# Side-chain replacements in a minibinder against a Microbispora DUF4351 protein

The site on the DUF4351 domain-containing protein from Microbispora poses a problem of mixed chemistry. Its helices present alanines and larger aliphatic side chains among acidic groups and a lysine, so a binder has to cover nonpolar surface while accommodating nearby charges. The binder here is a 68-residue miniprotein that meets the site with two helices.

Target sequence, possibly a single domain of the protein: MNTKTYEYLSDCARENFAKGRTEGRAEAQAEGKAEAMAEAVVIVLDARDIQVPDELKDKILVCRDFDRLNAWIAAAATIESSDALLDEEL

Starting binder sequence: MIKEIIRELKRVLSAFIDQFEQFKYEAEMGDNDMSPAAKQKLLEILERTIRILKRALRDKQREIAALS

The two are predicted to dock like this:
């Protein structure tokens, strides 16, 4: 399940580059940037030695809401456990 | 492994900077349909994320240096 999510996000980034002529330009650009933000959240938490359950990691990686991702990256820089991110979950 | 995490941080940071520069270029050239307010909001989010990644990288590099 979590591995499938990573492959999905990676495929979206590759398709944006490879296709080059996306019909939904704004949607494709947002997808690529949201994907990058999600990865940044995960790697920052990993770098801070914060254990992230696979279910939470999966939710982060599929999220496409920039405001939520922005809040998560800010939290990733300061929190002491992933429980703080669960409190932000809707 | 601290060294492995530093490698991954550098990779993610580099990829993110590349996407940020590409977006900034497209926004300045008028290549996207986003409103000016939406462009500004996204630029601020991306810039903040780069700062956070740089901070995490610097902190981890200091951590490994302190283990000597």
């Amino acid at each position: 399940m979590n591995t499938k999510t990573y492959e999905y996000l990676s495929d979206c980034a590759r398709e944006n580059f490879a296709k080059g002529r996306t019909e939904g330009r704004a949607e494709a650009q947002a997808e690529g940037k949201a994907e990058a933000m999600a990865e940044a959240v995960v790697i920052v938490l990993d770098a801070r030695d914060i254990q992230v359950p696979d279910e939470l990691k999966d939710k982060i990686l599929v999220c496409r809401d920039f405001d939520r991702l922005n809040a998560w990256i800010a939290a990733a820089a300061t929190i002491e456990s992933s429980d703080a991110l669960l409190d932000e979950e809707l | 492994m601290i060294k492995e995490i530093i490698r991954e941080l550098k990779r993610v940071l580099s990829a993110f900077i590349d996407q940020f520069e590409q977006f900034k270029y497209e926004a300045e050239m008028g290549d996207n349909d986003m409103s000016p307010a939406a462009k500004q909001k996204l630029l601020e989010i991306l810039e903040r994320t780069i700062r956070i990644l740089k901070r995490a990288l610097r902190d981890k590099q200091r951590e490994i240096a302190a283990l000597s």

All structures and effects on binding are computational predictions, and none is measured. Each mutant is made from, and compared with, the best design so far, called the reference. Residues belong to the binder unless assigned to the target.

At the start, helix 1 lays I5, L9, V12 and F16 along the target helix that bears A36, M37, I43 and A47. Helix 2 brings I45, T49 and I52 against a neighbouring surface that includes target N70, I73 and A77.

## 1. D31G/I45E/K60I

For D31G/I45E/K60I, predicted affinity is decreased relative to the reference. In the reference, loop residue D31 only grazes target R25, I45 rests against target M37 and N70, and K60 forms a salt bridge with target D49 and a hydrogen bond to the backbone of target A47. Isoleucine can make neither bond, but the mutant has no reliable pose, and the loss cannot be assigned to one replacement.

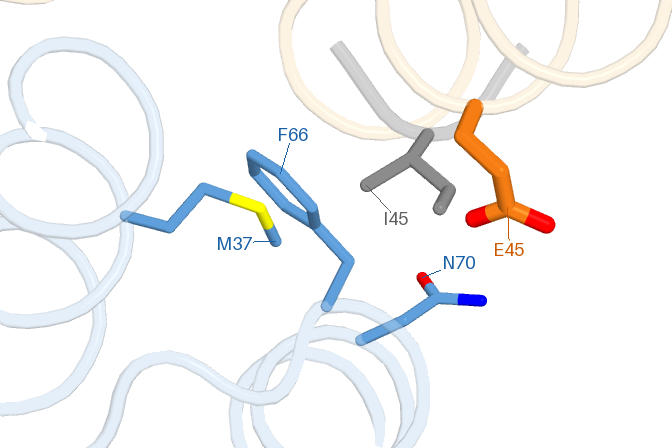
I45E overlaid on the reference pose, with the old side chain gray, the new one orange, and target M37, F66 and N70 blue. In every panel, a dashed line is a polar contact in that particular model; the text counts only contacts that most of the models share.

## 2. Q19M/I45D

Q19M/I45D is expected to lower affinity for the target. Q19, on helix 1, lightly brushes target G32, K33 and A36 in the reference. Aspartate at 45 would put a charge beside nonpolar target M37, a plausible cost, although the mutant cannot be placed with confidence.

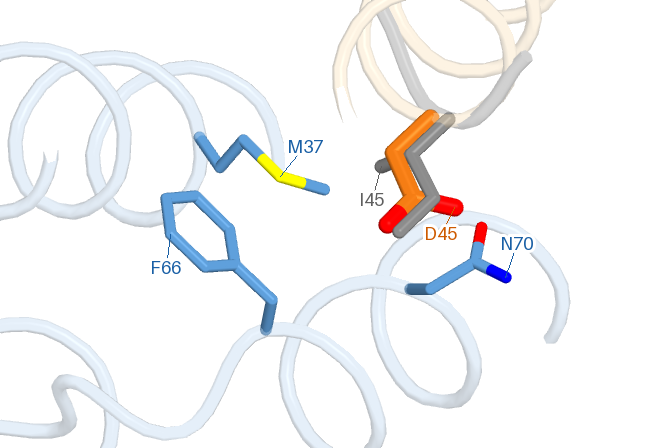
I45D overlaid on the reference pose, beside target M37, F66 and N70.

## 3. F23W/K60D

The binder is changed by F23W/K60D, and the predicted result is impaired binding. Tryptophan enlarges a helix 1 ring that lies against target K33, while aspartate reverses the charge facing target D49. Repulsion between the acids is a reasonable inference, with no dependable structure to confirm it.

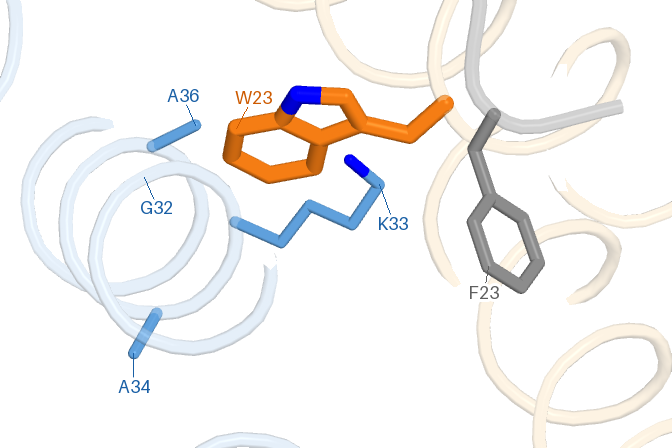
F23W overlaid on the reference pose, near target G32, K33 and A36.

## 4. D31V/L53S

The D31V/L53S mutant shows poorer computed binding. D31 is peripheral, whereas L53 on helix 2 covers target A40. A small, polar serine may leave that surface poorly filled, but the new contacts are unresolved and the loop replacement may also contribute.

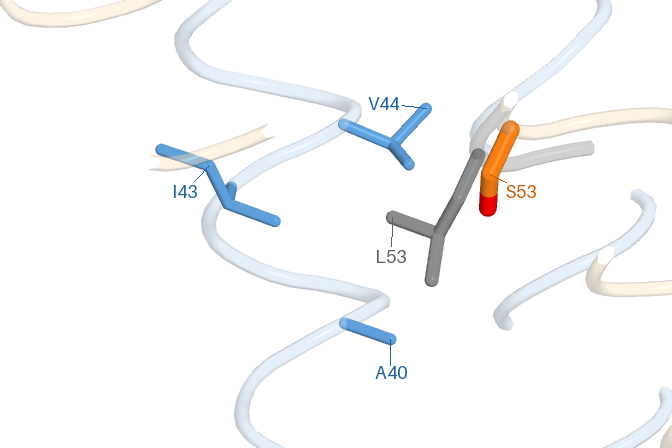
L53S overlaid on the reference pose, with target A40, I43 and V44.

## 5. I5A/F16R

I5A/F16R gives a predicted affinity loss. Both positions supply nonpolar contacts from helix 1, I5 to target A47 and F16 to target A36 and M37. No clear binding mode emerges for the mutant. Alanine presumably gives up reach, and arginine would bring charge onto a hydrophobic patch.

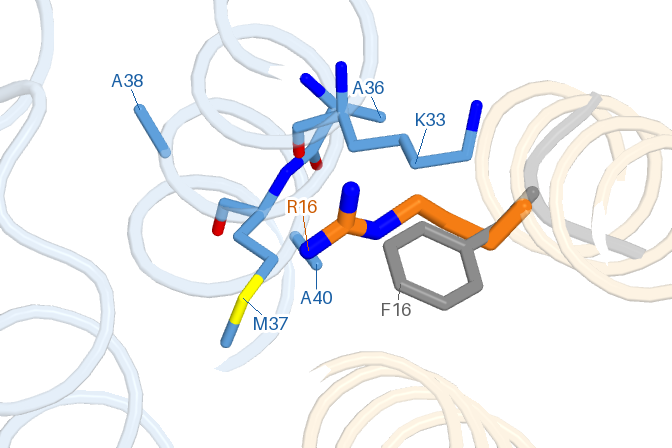
F16R overlaid on the reference pose, among target K33, A36, M37 and A40.

## 6. I45N

With I45N, modelled affinity falls below that of the reference. Isoleucine spans target M37 and N70, and the contacts of asparagine are uncertain. This single replacement shows that the starting design prefers isoleucine, perhaps because its interface has too little support elsewhere to spare the contact with target M37.

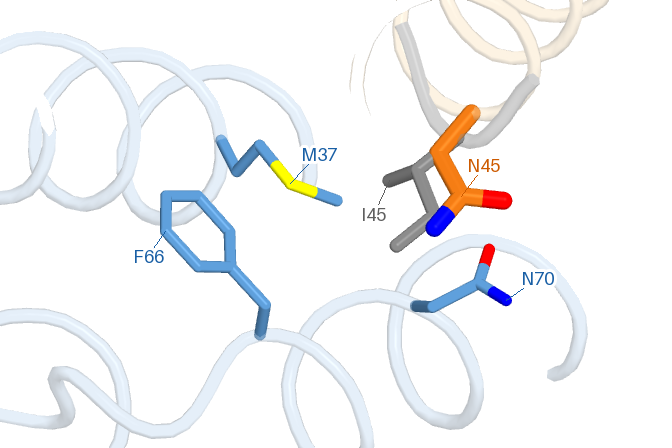
I45N overlaid on the reference pose, beside target M37, F66 and N70.

## 7. E8D/L42A/R48V

E8D/L42A/R48V is expected to reduce affinity. In the reference, E8 on helix 1 meets target I43, while on helix 2, L42 lies against target K33 and F66 and R48 skims target N70 and A74. Every replacement shortens a side chain, which may thin the interface, though the mutant's placement is unreliable.

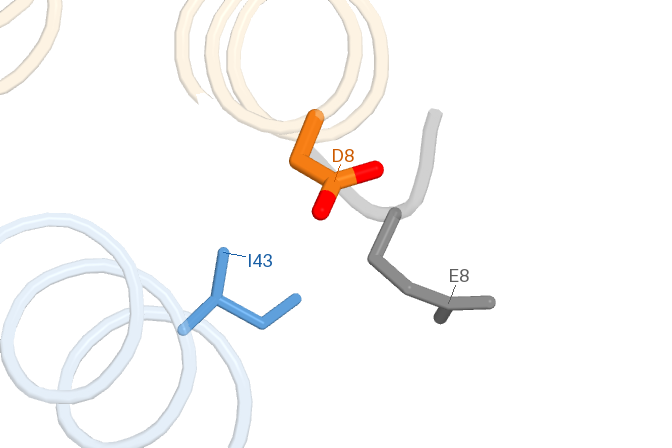
E8D next to target I43.

## 8. V12W/L42F/K60R

The binder receives V12W/L42F/K60R, and predicted binding is impaired. Arginine retains the charge opposite target D49, but the aromatic rings add bulk where V12 meets target I43 and L42 meets target K33 and F66. Crowding is possible, although there is no trustworthy pose in which to check it.

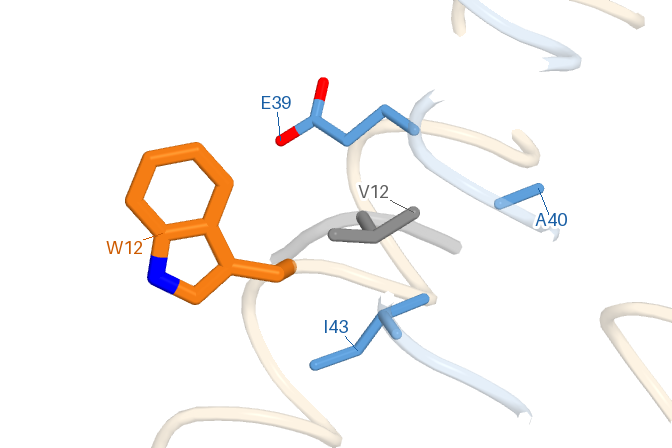
V12W overlaid on the reference pose, with target E39, A40 and I43.

## 9. F23Y/L53W

The F23Y/L53W mutant shows weaker modelled binding. Tyrosine adds a hydroxyl near target K33, and tryptophan replaces the leucine over target A40. The new geometry is undetermined. Together with mutant 4, this hints that position 53 suits a medium-sized nonpolar residue, but neither mutant isolates it.

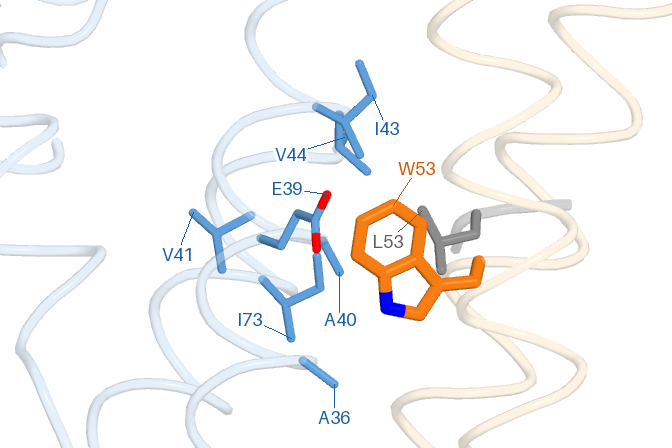
L53W overlaid on the reference pose, among target A40, I43, V44 and I73.

## 10. E8G/I45L/R48Y

E8G/I45L/R48Y leads to a predicted loss of affinity. Glycine removes the side chain touching target I43 and tends to destabilize helices. Leucine changes the shape presented to target M37, and tyrosine puts a ring near target N70 and A74. Without a settled pose, these effects cannot be separated.

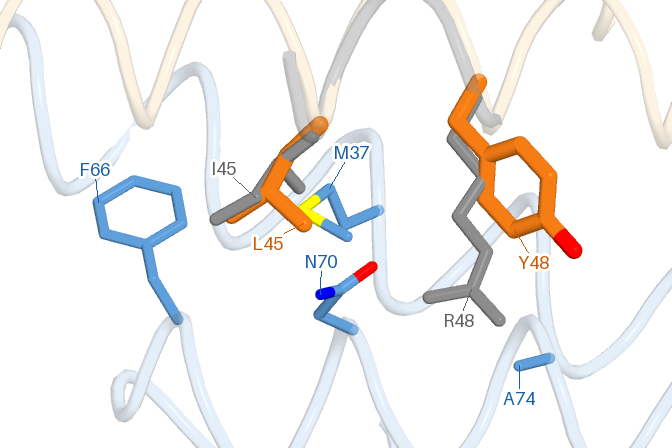
I45L and R48Y overlaid on the reference pose, with target M37, F66, N70 and A74.

## 11. L42E/T49M

For L42E/T49M, predicted affinity is increased relative to the reference. E42 gives up leucine's contact with target F66 but stays against target K33, now forming a salt bridge with it. M49 keeps threonine's contact with target I73 and extends to target M37. Elsewhere, F23 loses its packing against target K33, as does I45 against target N70. Charge pairing and added nonpolar contact are both candidate explanations, and both replacements enter the new reference.

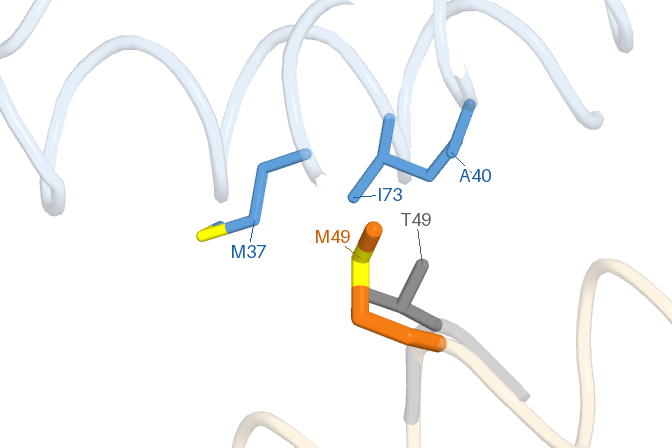
T49M with target M37, A40 and I73.

## 12. E8D/L9F/E42K

E8D/L9F/E42K is expected to lower affinity sharply. E8 makes only marginal contact with target I43 in this reference, while L9 sits against target I43 and A47, where phenylalanine may be too bulky. Lysine at 42 would turn the attraction to target K33 into repulsion. Both explanations are inferences, since no credible pose is obtained.

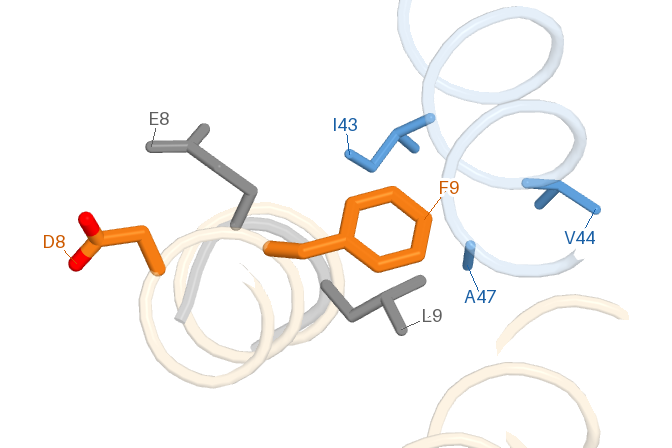
L9F and E8D overlaid on the reference pose, near target I43, V44 and A47.

## 13. F16Y

The binder is changed by F16Y alone, and a large impairment of binding is predicted. F16 covers target A36, M37 and A40, none of which offers a polar side chain. The mutant has no well-defined pose, but the likely cost is burying a hydroxyl in a tight space without a hydrogen-bond partner.

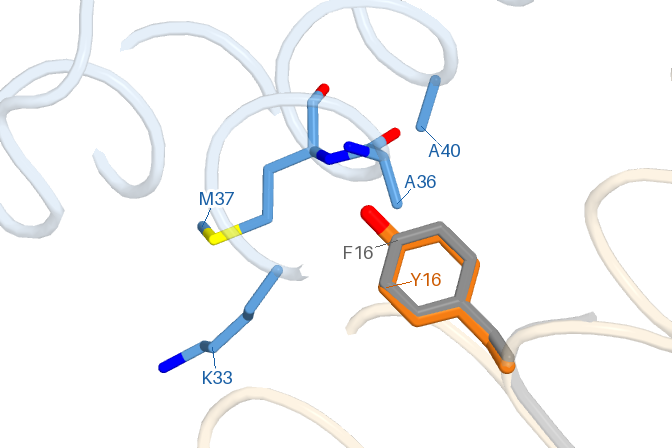
F16Y overlaid on the reference pose, among target K33, A36, M37 and A40.

## 14. E8R/I45M

The E8R/I45M mutant shows better predicted binding. Where E8 scarcely reaches target I43, R8 lies along it and forms a salt bridge with target D46. M45 settles against target K33 and M37, replacing isoleucine's faint contact with target M37 and N70. Packing also appears between I5 and target D46, V12 and target E39, and A15 and target A13. Either longer side chain could account for the gain, and both are carried forward.

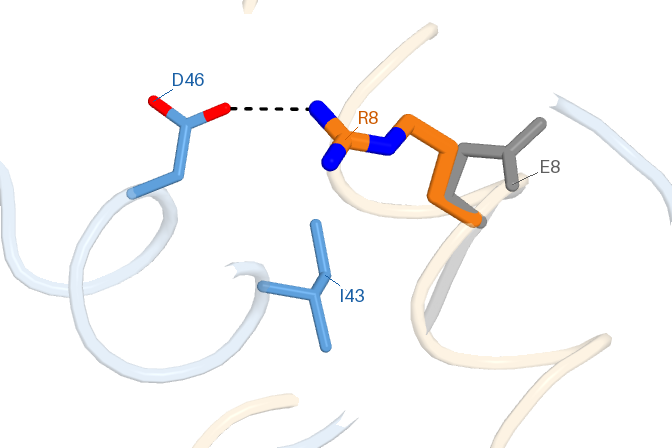
E8R with target I43 and D46, the previous binder overlaid on the new pose.

## 15. Q19M

Q19M gives approximate parity in predicted affinity. In the current reference, Q19 touches target F17 and hydrogen-bonds to target R21, whereas M19 lies against target K33. The salt bridge from R11 to target D11 disappears, along with the packing of V12 against target I43 and A15 against target A13. The contacts do not explain why these losses cost so little. The reference keeps Q19.

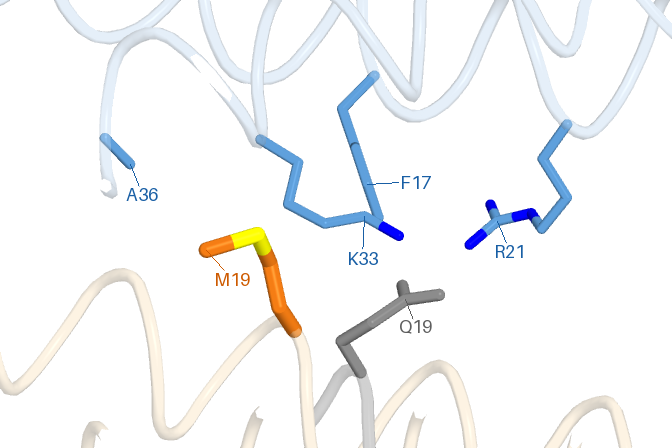
Q19M with target F17, R21, K33 and A36.

## 16. M49T

With M49T, computed affinity rises above that of the reference. The restored threonine keeps contact with target I73 and releases target M37. M45 trades target K33 for target N70, R48 gains a hydrogen bond to the backbone of target N70, and R11 loses its salt bridge with target D11. The smaller residue may let helix 2 seat better, which suggests that L42E drives the gain in mutant 11, although the backgrounds differ. T49 is carried forward.

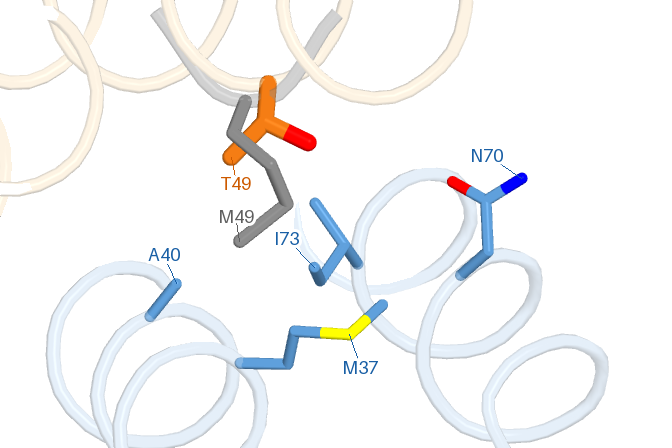
M49T with target M37, A40, N70 and I73.

## 17. I5K/R8L

I5K/R8L is expected to weaken affinity for the target. K5 exchanges isoleucine's packing against target D46 and A47 for salt bridges with target D46 and D49 and a hydrogen bond to the backbone of target D46. L8 still meets target I43 but loses arginine's pairing with target D46. The new ion pairs may not repay the cost of desolvation and lost contacts. I5 and R8 stay.

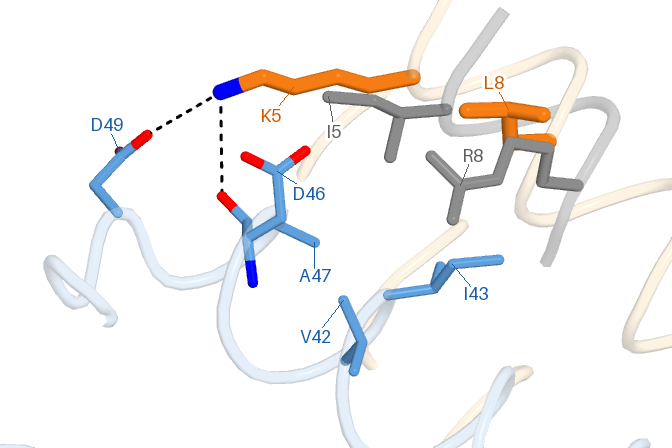
I5K and R8L with target I43, D46, A47 and D49.

## 18. A15F/M45N/I64L

The binder receives A15F/M45N/I64L, and predicted binding is enhanced. A15 on helix 1 has no persistent target contact, but F15 covers target K33 and A36. N45 keeps methionine's contact with target N70 and loses that with target M37, while position 64 makes no stable contact before or after.

The pose shifts: I5 reaches target I43 and R8 adds a salt bridge with target E39, while F16 leaves target A40 and R48 loses its hydrogen bonding to target N70. The added ring may supply the support that asparagine lacks in mutant 6, but its effect is not isolated. All three replacements are carried forward.

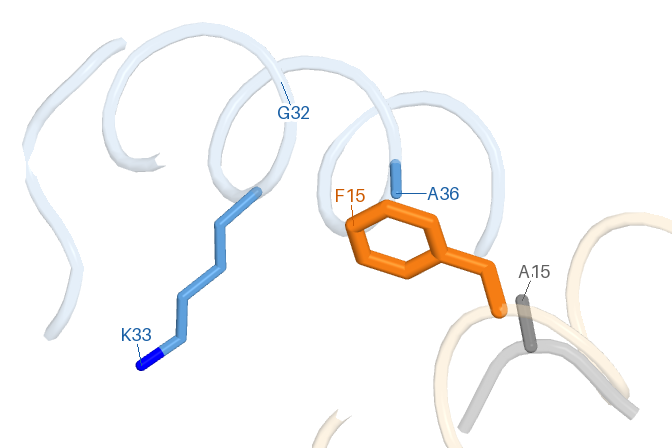
A15F with target G32, K33 and A36.

## 19. E42Q/N45H

The E42Q/N45H mutant shows poorer predicted binding. Neutral Q42 loses the salt bridge with target K33 and only brushes that residue, while H45, like asparagine, rests against target N70. The lost charge pair is the likelier cause, though histidine may contribute. The reference is unchanged.

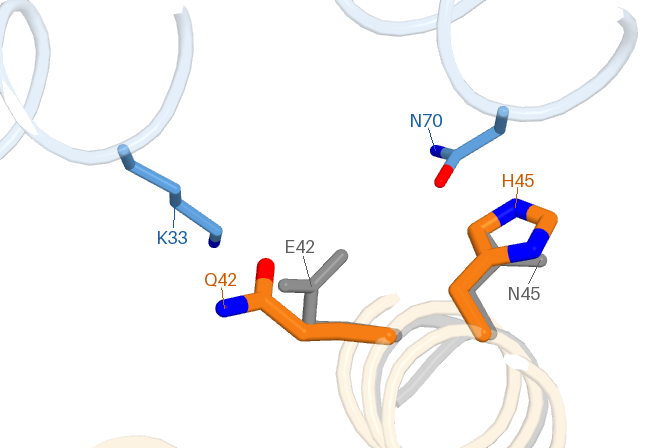
N45H and E42Q with target K33 and N70.

## The best design and what the target favors

Mutant 18 ranks highest, with far better predicted binding than the start and a confidently modelled interface. It differs from the start by E8R/A15F/L42E/I45N/I64L.

Final binder sequence: MIKEIIRRLKRVLSFFIDQFEQFKYEAEMGDNDMSPAAKQKELENLERTIRILKRALRDKQRELAALS

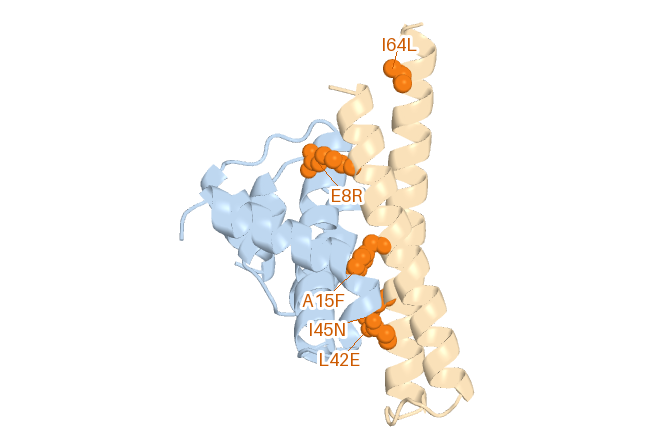
The final complex, with the target pale blue, the binder pale orange, and side chains that differ from the start as orange spheres.

The predictions favor a nonpolar centre with complementary charges around it. On helix 1, aliphatic I5, L9 and V12 cover the target from E39 to A47, and F15 and F16 lie over target K33, A36 and M37. On helix 2, compact T49 meets target I73, and I52, which is never varied, contacts target V44, I73 and A77. Position 45 appears to depend on context, with asparagine accommodated beside target N70 in the final interface but disfavored in the starting one.

The favored charges are arginine at 8 for target E39 and D46, glutamate at 42 for target K33, and lysine at 60 for target D49. E63 remains close to target D49, a like-charge approach whose effect is untested.

The clearest things to avoid are a hydroxyl on the ring at 16 and methionine in place of threonine at 49. With less certainty, because the replacements come in combination, the predictions also disfavor neutralizing or reversing the charges at 42 and 60, placing bulky aromatics at 9, 12 or 53, and giving up the larger aliphatic side chains at 5 and 53.